Researcher: The target is a YkgJ family cysteine cluster protein from Planctomycetota, possibly just one domain of it: MERPKAENVVVVARSAKWYADGLSFSCTQCGNCCSGPPGYVWVTREEIARIAKFLGRANGRLDKAQVRRVGLRHSLTEKPDGDCVFLKRRDGKAYCGVYEARPVQCRTWPFWNENLRTQADWDAAAGNCPGMNGGTHFGFVAIEELRRQRKT

The starting design is a 94-residue minibinder: VLEELFSPDFARFLAEFFEEWLKRFGGEETYEKVKKKFRKIPKGNPYELARAFLDTFAEIGGDKQMGNIFWNKIEKEFGITYRSLRRFVRRRRR

Predicted structure:
């Protein structure tokens, strides 16, 4: 009887996806995705608590300067220049001050449905993210695990 | 910056992207409201158009990374950045 059904499904799914051989990414600390035009970095109450704990806050809360309500959701705030509230700039580099506690939106970048739809969509994202197509190689299974974590 | 705002290619790019962006992040209802707002902007008023565009973009508020992809496309095609357009609107208020 056939036992490799899961492997057969993965092989078929892999061959149907343009990124079946994997993709590469590592954050280069350029700051591009954490700065610039206004936008949302969505955070759940669980993610807020995790960031607060990472920052050493016993009450499990972030300040109104760090998180704001947007309808039924919450978003991290932005500085006046458009930088995410947690973006730190030092010695010509830009890094996330809560990198290890990043919400799922930032933690799964660039392996989003939107970027993985076509090669052209991936290339468009790479135009603003110099860490794409370099650094760590992610195989198909790893990409799919990251892609499924972000619900949009 | 002003010349790029009124080029036929820039207008076409904005219309195509705006349609996708609004549907993805704003939904069909918001899309129709924004279309009606933009129809009311006087032709040949680049400051009103630019301001309405920036306000609408910020109001809909897509994921920050997607917004950066959008503005990178604009910069590549037209040499216009979010910062430069914001500065243009701020300096020329009417």

Where does it sit?

Modeller: It lies against the target's N32 to W42 loop, the nearby E78 and G82, and a partly helical stretch from Q105 to N128 that includes W109 and W112. The binder uses mainly helix 4 and the loop before it. Every structure and every gain, loss or tie here is computed rather than measured. Each variant is compared with the incumbent, the best design so far.

Researcher: Take R24F+F57W+N68G+K73Q. Binder R24 in helix 1 sits near the target's like-charged R117, and F57 in helix 3 rests on target P37 and P38. In helix 4, N68 hydrogen-bonds to the target backbone at N32 and S35, while K73 has no regular partner.

Modeller: Predicted binding is reduced. F24 meets target E114, and W57 touches P37 and bonds to the P38 backbone, but G68 only grazes N128. Losing the asparagine's hydrogen bonds is a plausible cause, though it isn't isolated.

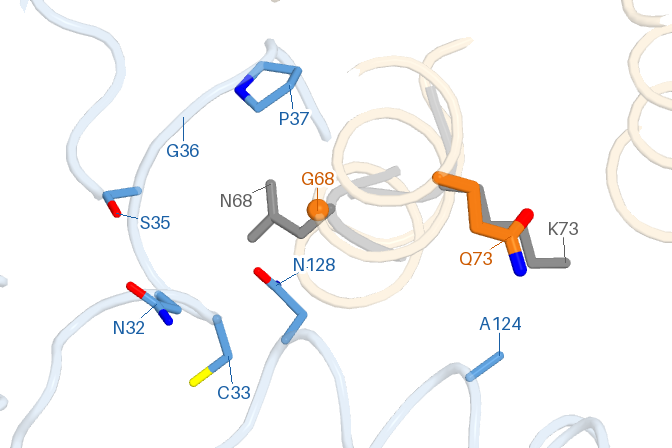
N68G and K73Q near target N32, S35 and N128, with old side chains gray, new ones orange and target residues blue. Here and below, any dashes link polar atoms that lie close in one sampled model; the discussion ignores those that don't recur across predictions.

Researcher: What about Q65W alone? This helix 4 glutamine hydrogen-bonds to target Q105 and leans against W109 and W112.

Modeller: It is predicted to be very harmful. W65 reaches target C33, C129 and both tryptophans, but the Q105 bond disappears and binder I69 loses W109. The site probably suits a slim polar side chain better than a bulky ring.

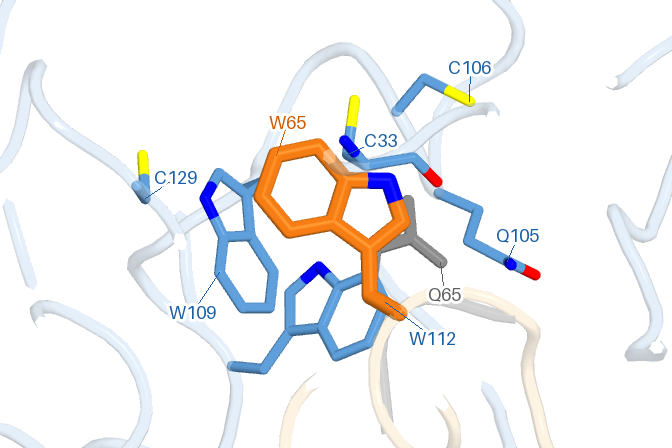
Q65W among target C33, Q105, W109 and W112.

Researcher: And E59D+N72Y+Y82F+R86H? Binder E59 in helix 3 brushes target Y40, and N72 in helix 4 bonds to the G127 backbone and touches N128. In helix 5, Y82 lies on P37 and P38, and R86 is free.

Modeller: That comes out behind in the prediction. Y72 and F82 preserve the old contacts, D59 and H86 have no partners, and binder I69 loses target A124. These small shifts don't identify a cause.

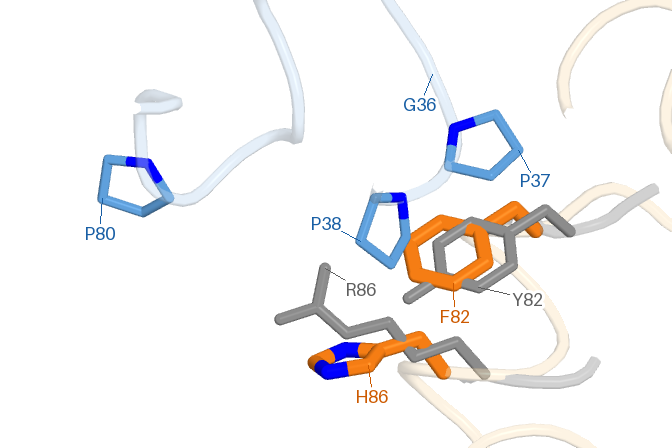
Y82F and R86H near target P37, P38 and P80.

Researcher: How does N72K+R86Y fare, changing the same asparagine by target G127 and the free arginine?

Modeller: It scores below the incumbent. K72 touches G127 and N128 without the hydrogen bond, while Y86 bonds to the target's P80 backbone. The lost bond may matter, but Y72 kept it in a variant that also fell behind.

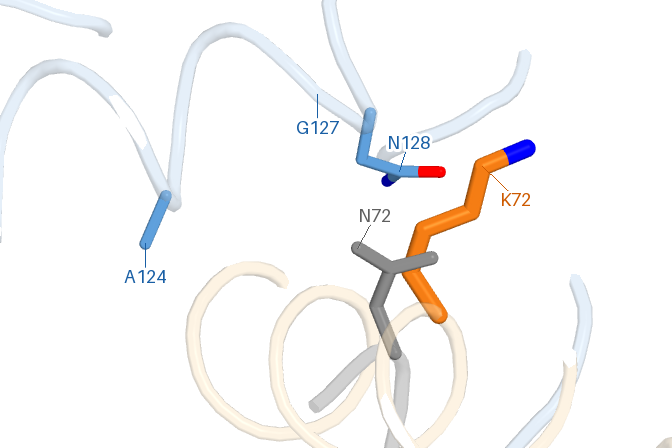
N72K beside target A124, G127 and N128.

Researcher: Consider G61V+K64D+N68Q+Y82Q. Binder G61, in the loop, grazes target Y40, while N68 and Y82 meet the same target loop. K64 in helix 4 nestles against C34, S35, G39 and V41, bonds to the backbone at P37, Y40 and G82, and forms a salt bridge with E78.

Modeller: The set is predicted to be strongly deleterious, with no reliable placement of the binder. An aspartate facing target E78 and backbone carbonyls would probably be repelled, though the other mutations may contribute.

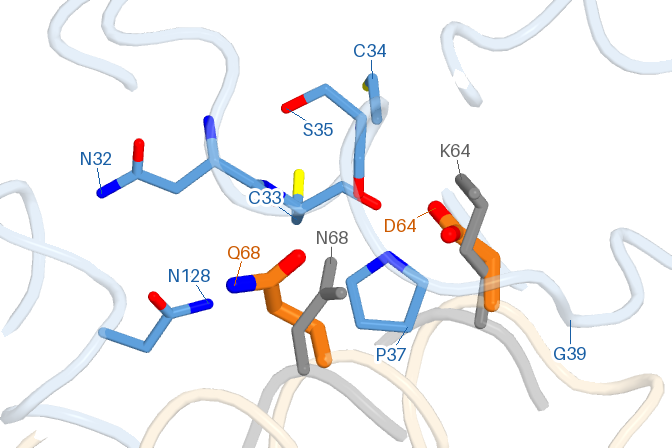
K64D and N68Q, overlaid on the incumbent's pose, near target N32, S35, P37 and G39.

Researcher: What of D63P+I69V? Binder D63, just before helix 4, bonds to target W42, touches Q105 and W112, and pairs with R150. Within that helix, I69 contacts W109, A124 and A125.

Modeller: Predicted binding is essentially unchanged. P63 keeps only W112, and V69 loses W109, which binder M66 picks up. The aspartate's polar contacts appear dispensable, or their loss is offset.

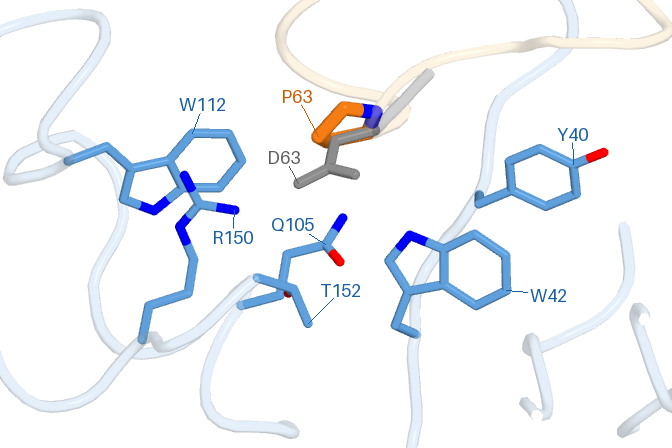
D63P near target W42, Q105, W112 and R150.

Researcher: Now A58D+Q65E+N72F+K73E. Binder A58 in helix 3 skims target P38 and Y40, Q65 and N72 bond to Q105 and G127, and K73 is unengaged.

Modeller: It comes out far behind, and the prediction can't settle on a binding mode. Added negative charge may be costly here, particularly beside the target's tryptophans, but no single mutation can be blamed.

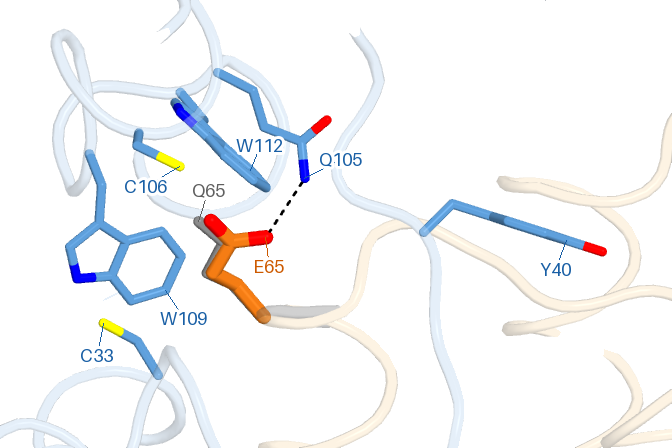
Q65E beside target Q105, W109 and W112.

Researcher: And R24E+G61D+K64L+K73I? That changes the residues near target R117 and Y40, the lysine paired with E78, and the free lysine.

Modeller: Predicted binding is sharply reduced, and the pose is uncertain. Leucine can supply neither the charge nor the side-chain hydrogen bonds of K64, which is one likely explanation.

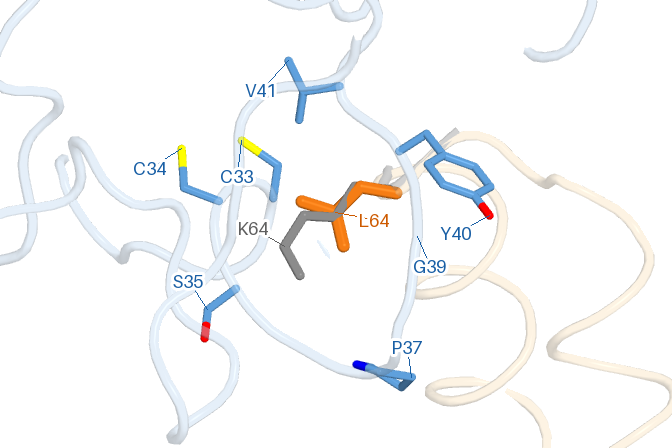
K64L among target C34, S35, P37 and Y40.

Researcher: What does F25N do? This helix 1 phenylalanine has no lasting contact with the target.

Modeller: It is predicted to be neutral. N25 also stays clear of the target, which probably explains the tie.

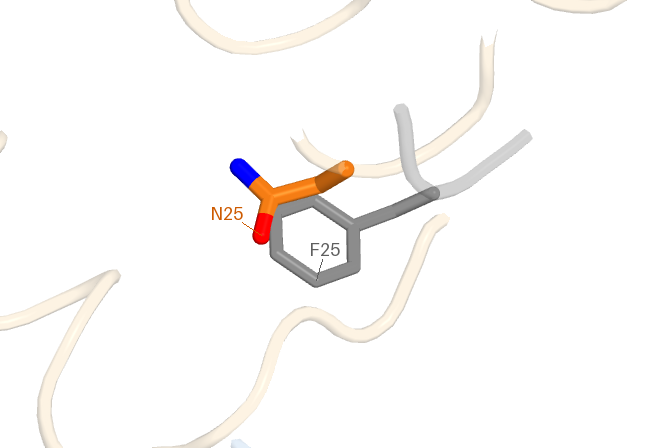
F25N, with no target residue close enough to be drawn.

Researcher: Take V1S+R24H+G62I+Y82W. Binder V1 is free at the terminus, R24 is near target R117, G62 in the loop bonds backbone to backbone with Y40, and Y82 covers P37 and P38.

Modeller: It scores level with the incumbent. S1 and H24 have no partners, I62 keeps the backbone bond, and W82 keeps both prolines. Binder G61 gains a bond to target W42 while F57 leaves the prolines, so gains and losses may cancel.

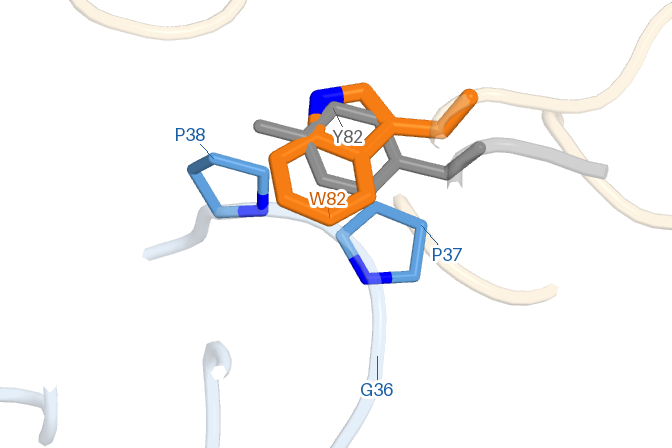
Y82W against target G36, P37 and P38.

Researcher: And R24Y+Y82W, at those same positions by target R117 and the prolines?

Modeller: The pair is predicted to be harmless, with no clear gain. Y24 rests against target R117, W82 spreads to G36, D81 and G82, and binder R86 bonds to the P80 backbone. Binder R83 also nears the target's R89, and that repulsion may offset the extra contact.

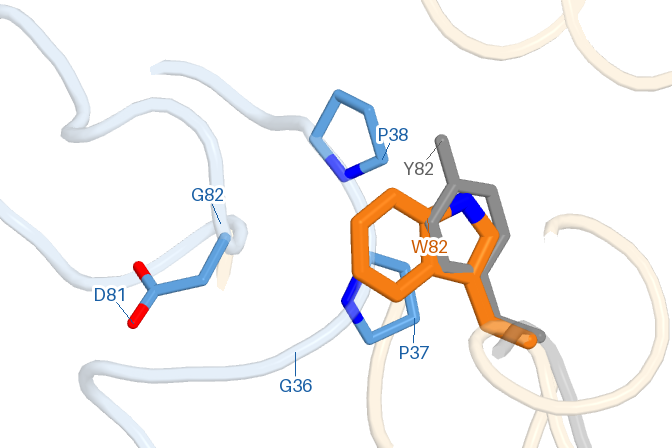
Y82W with target G36, P37, P38, D81 and G82.

Researcher: How about G61M+K64F+I69L+R86H? Binder G61 is by target Y40, K64 pairs with E78, I69 meets W109, A124 and A125, and R86 is free.

Modeller: It scores far below the incumbent and has no dependable docked arrangement. A phenyl ring seems ill suited to the lysine's polar pocket, although the other mutations could share the blame.

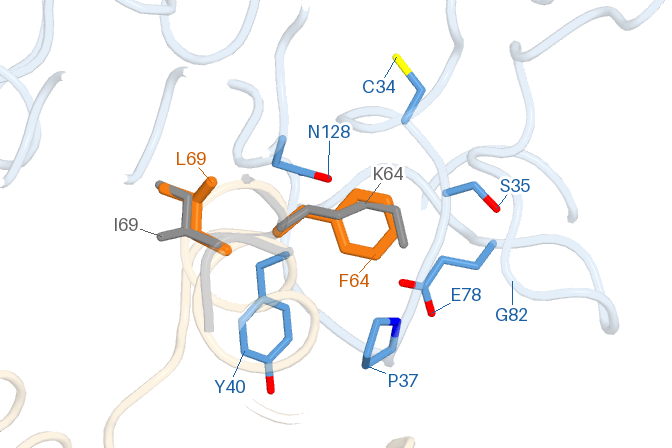
K64F and I69L near target S35, Y40, E78 and N128.

Researcher: What about D63P+Y82W, replacing the aspartate by target W42 and R150 and the tyrosine on the prolines?

Modeller: Predicted binding is improved, making this the new incumbent. P63 touches target W112, and W82 covers G36, P37, P38 and D81. Binder K64 adds a bond to the G36 backbone, and M66 reaches W109. Proline may steady the start of helix 4 while the larger ring covers more of the target loop. Each appeared earlier in neutral variants, so neither gets sole credit.

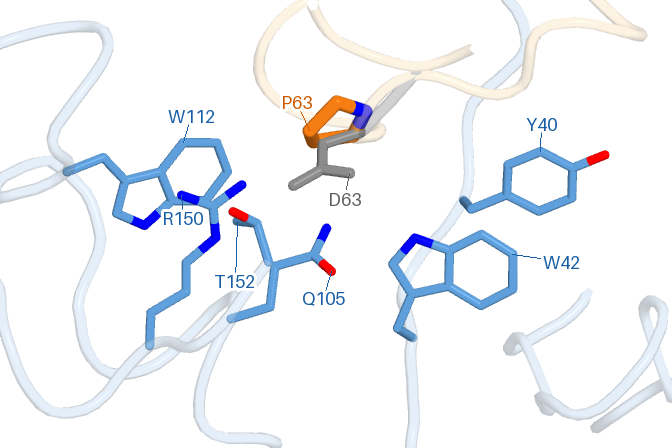
D63P beside target W42, Q105, W112 and R150.

Researcher: From there, consider G61V+P63W+N68Q+I69Y. Binder G61 brushes target Y40 and W42, P63 touches W112, N68 bonds to N32 and S35, and I69 meets W109, A124 and A125.

Modeller: This is predicted to be highly deleterious. W63 adds target W42, Q105 and T152, but V61 is unengaged, Q68 loses the backbone bonds, and Y69 keeps only A124. The larger helix 4 side chains probably spoil a close fit.

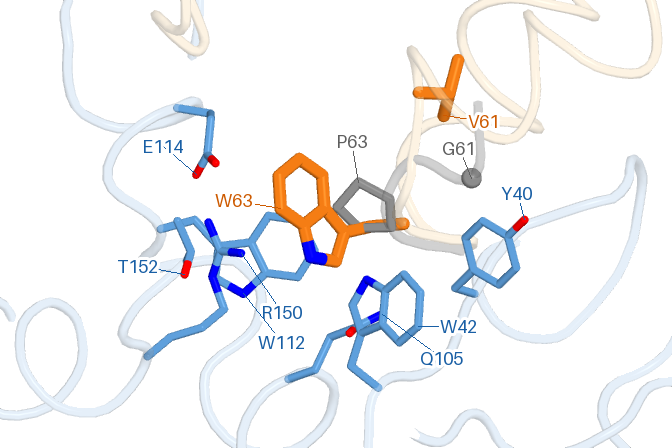
P63W and G61V near target Y40, W42, Q105 and W112.

Researcher: And R24Y by itself? The binder's arginine still faces target R117.

Modeller: It comes out ahead in the prediction and is carried forward. Y24 lies against target E114, although binder M66 loses W109. Trading charge repulsion for ring contact probably helps. The benefit seems to depend on context, since R24Y+Y82W was neutral while D63 was present.

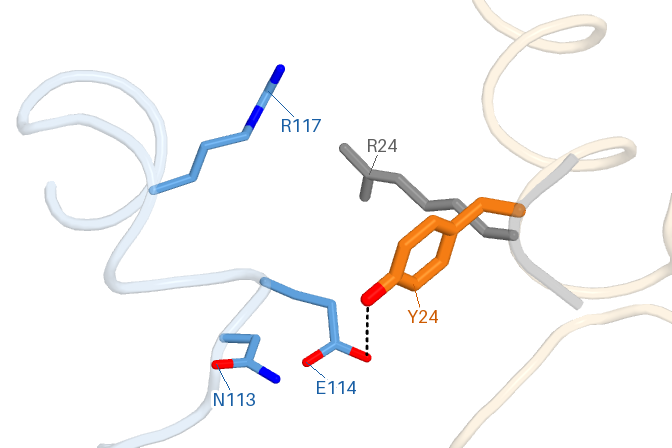
R24Y near target N113, E114 and R117.

Researcher: Take E59D+I60P+G62A+K64A. The backbones of binder E59 and G62 bond to target Y40, I60 in helix 3 grazes it, and K64 has its network around E78.

Modeller: Predicted binding is greatly reduced. A62 and A64 retain their backbone bonds to Y40, but D59 and P60 are unengaged, and the lysine's salt bridge and side-chain bonds vanish. Binder F57 also leaves the prolines. Emptying the lysine's pocket probably hurts, and proline may distort helix 3.

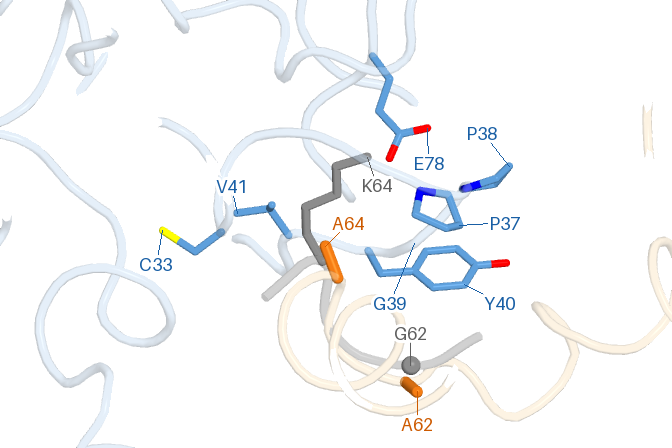
K64A and G62A near target P37, G39, Y40 and E78.

Researcher: What of I69L+R86Y? Binder I69 now touches target W109, A124, A125 and N128, and R86 bonds to the P80 backbone.

Modeller: The pair is predicted to be very harmful. L69 retains only A124, Y86 has no partner, and binder N68 loses P37. Isoleucine's branching may fit better, as the similarly branched valine was tolerated, but R86Y is also a suspect, having appeared in an earlier losing variant.

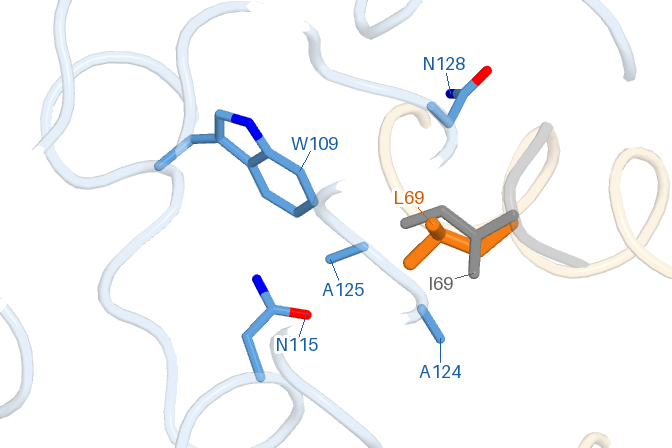
I69L among target W109, A124, A125 and N128.

Researcher: And F25N+G26Y+G62I+E75K? Binder F25 skims target E114, G62 has its backbone bond to Y40, and G26 in helix 1 and E75 in helix 4 are free.

Modeller: It scores above the incumbent and replaces it. N25 and Y26 only brush E114, with N25 also near R117. I62 keeps the backbone bond and K75 stays free. Binder Y24 moves from target E114 onto R117 and D121, hydrogen-bonding to D121, while K64 loses G36 and V41. The resettled tyrosine may explain the gain, but no mutation is isolated.

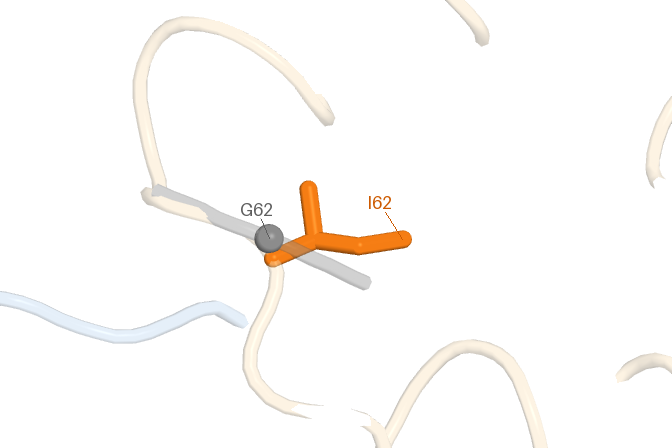
G62I, with no target residue close enough to be drawn.

Researcher: Which design is best overall?

Modeller: That one, carrying R24Y+F25N+G26Y+G62I+D63P+E75K+Y82W. It scores far above the start, with a confidently predicted interface: VLEELFSPDFARFLAEFFEEWLKYNYGEETYEKVKKKFRKIPKGNPYELARAFLDTFAEIGIPKQMGNIFWNKIKKEFGITWRSLRRFVRRRRR

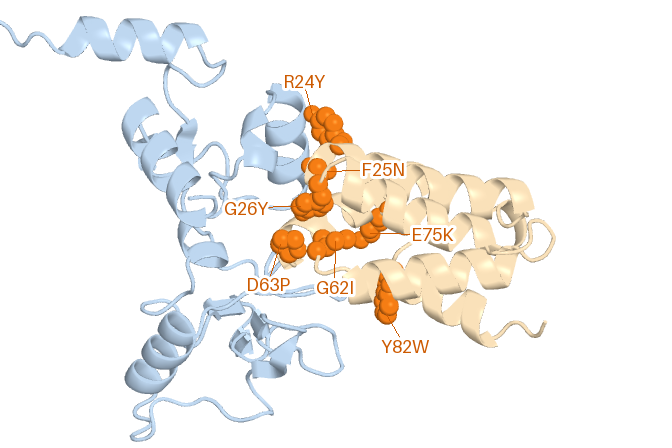
The whole final complex, with the target pale blue, the binder pale orange and side chains that differ from the start as orange spheres.

Researcher: So what does this target want from a binder?

Modeller: The predictions favor an interface centered on helix 4. That means lysine at 64 for target E78 and nearby backbone carbonyls, glutamine at 65 for Q105 and the tryptophans, asparagine at 68 for the N32 and S35 backbone, isoleucine or perhaps valine at 69 for A124 and A125, and asparagine at 72 beside N128. Among these, only position 65 was changed alone.

Around that core, they favor backbone bonds from the preceding loop to target Y40 and W42, proline at 63 together with tryptophan at 82, aromatic cover for target P37 and P38 from positions 57 and 82, and tyrosine at 24 by target R117 and D121. They disfavor tryptophan at 65 and, less certainly, any replacement of K64, leucine or tyrosine at 69, and changing N68 or N72. Added bulk and extra contacts don't by themselves improve predicted binding.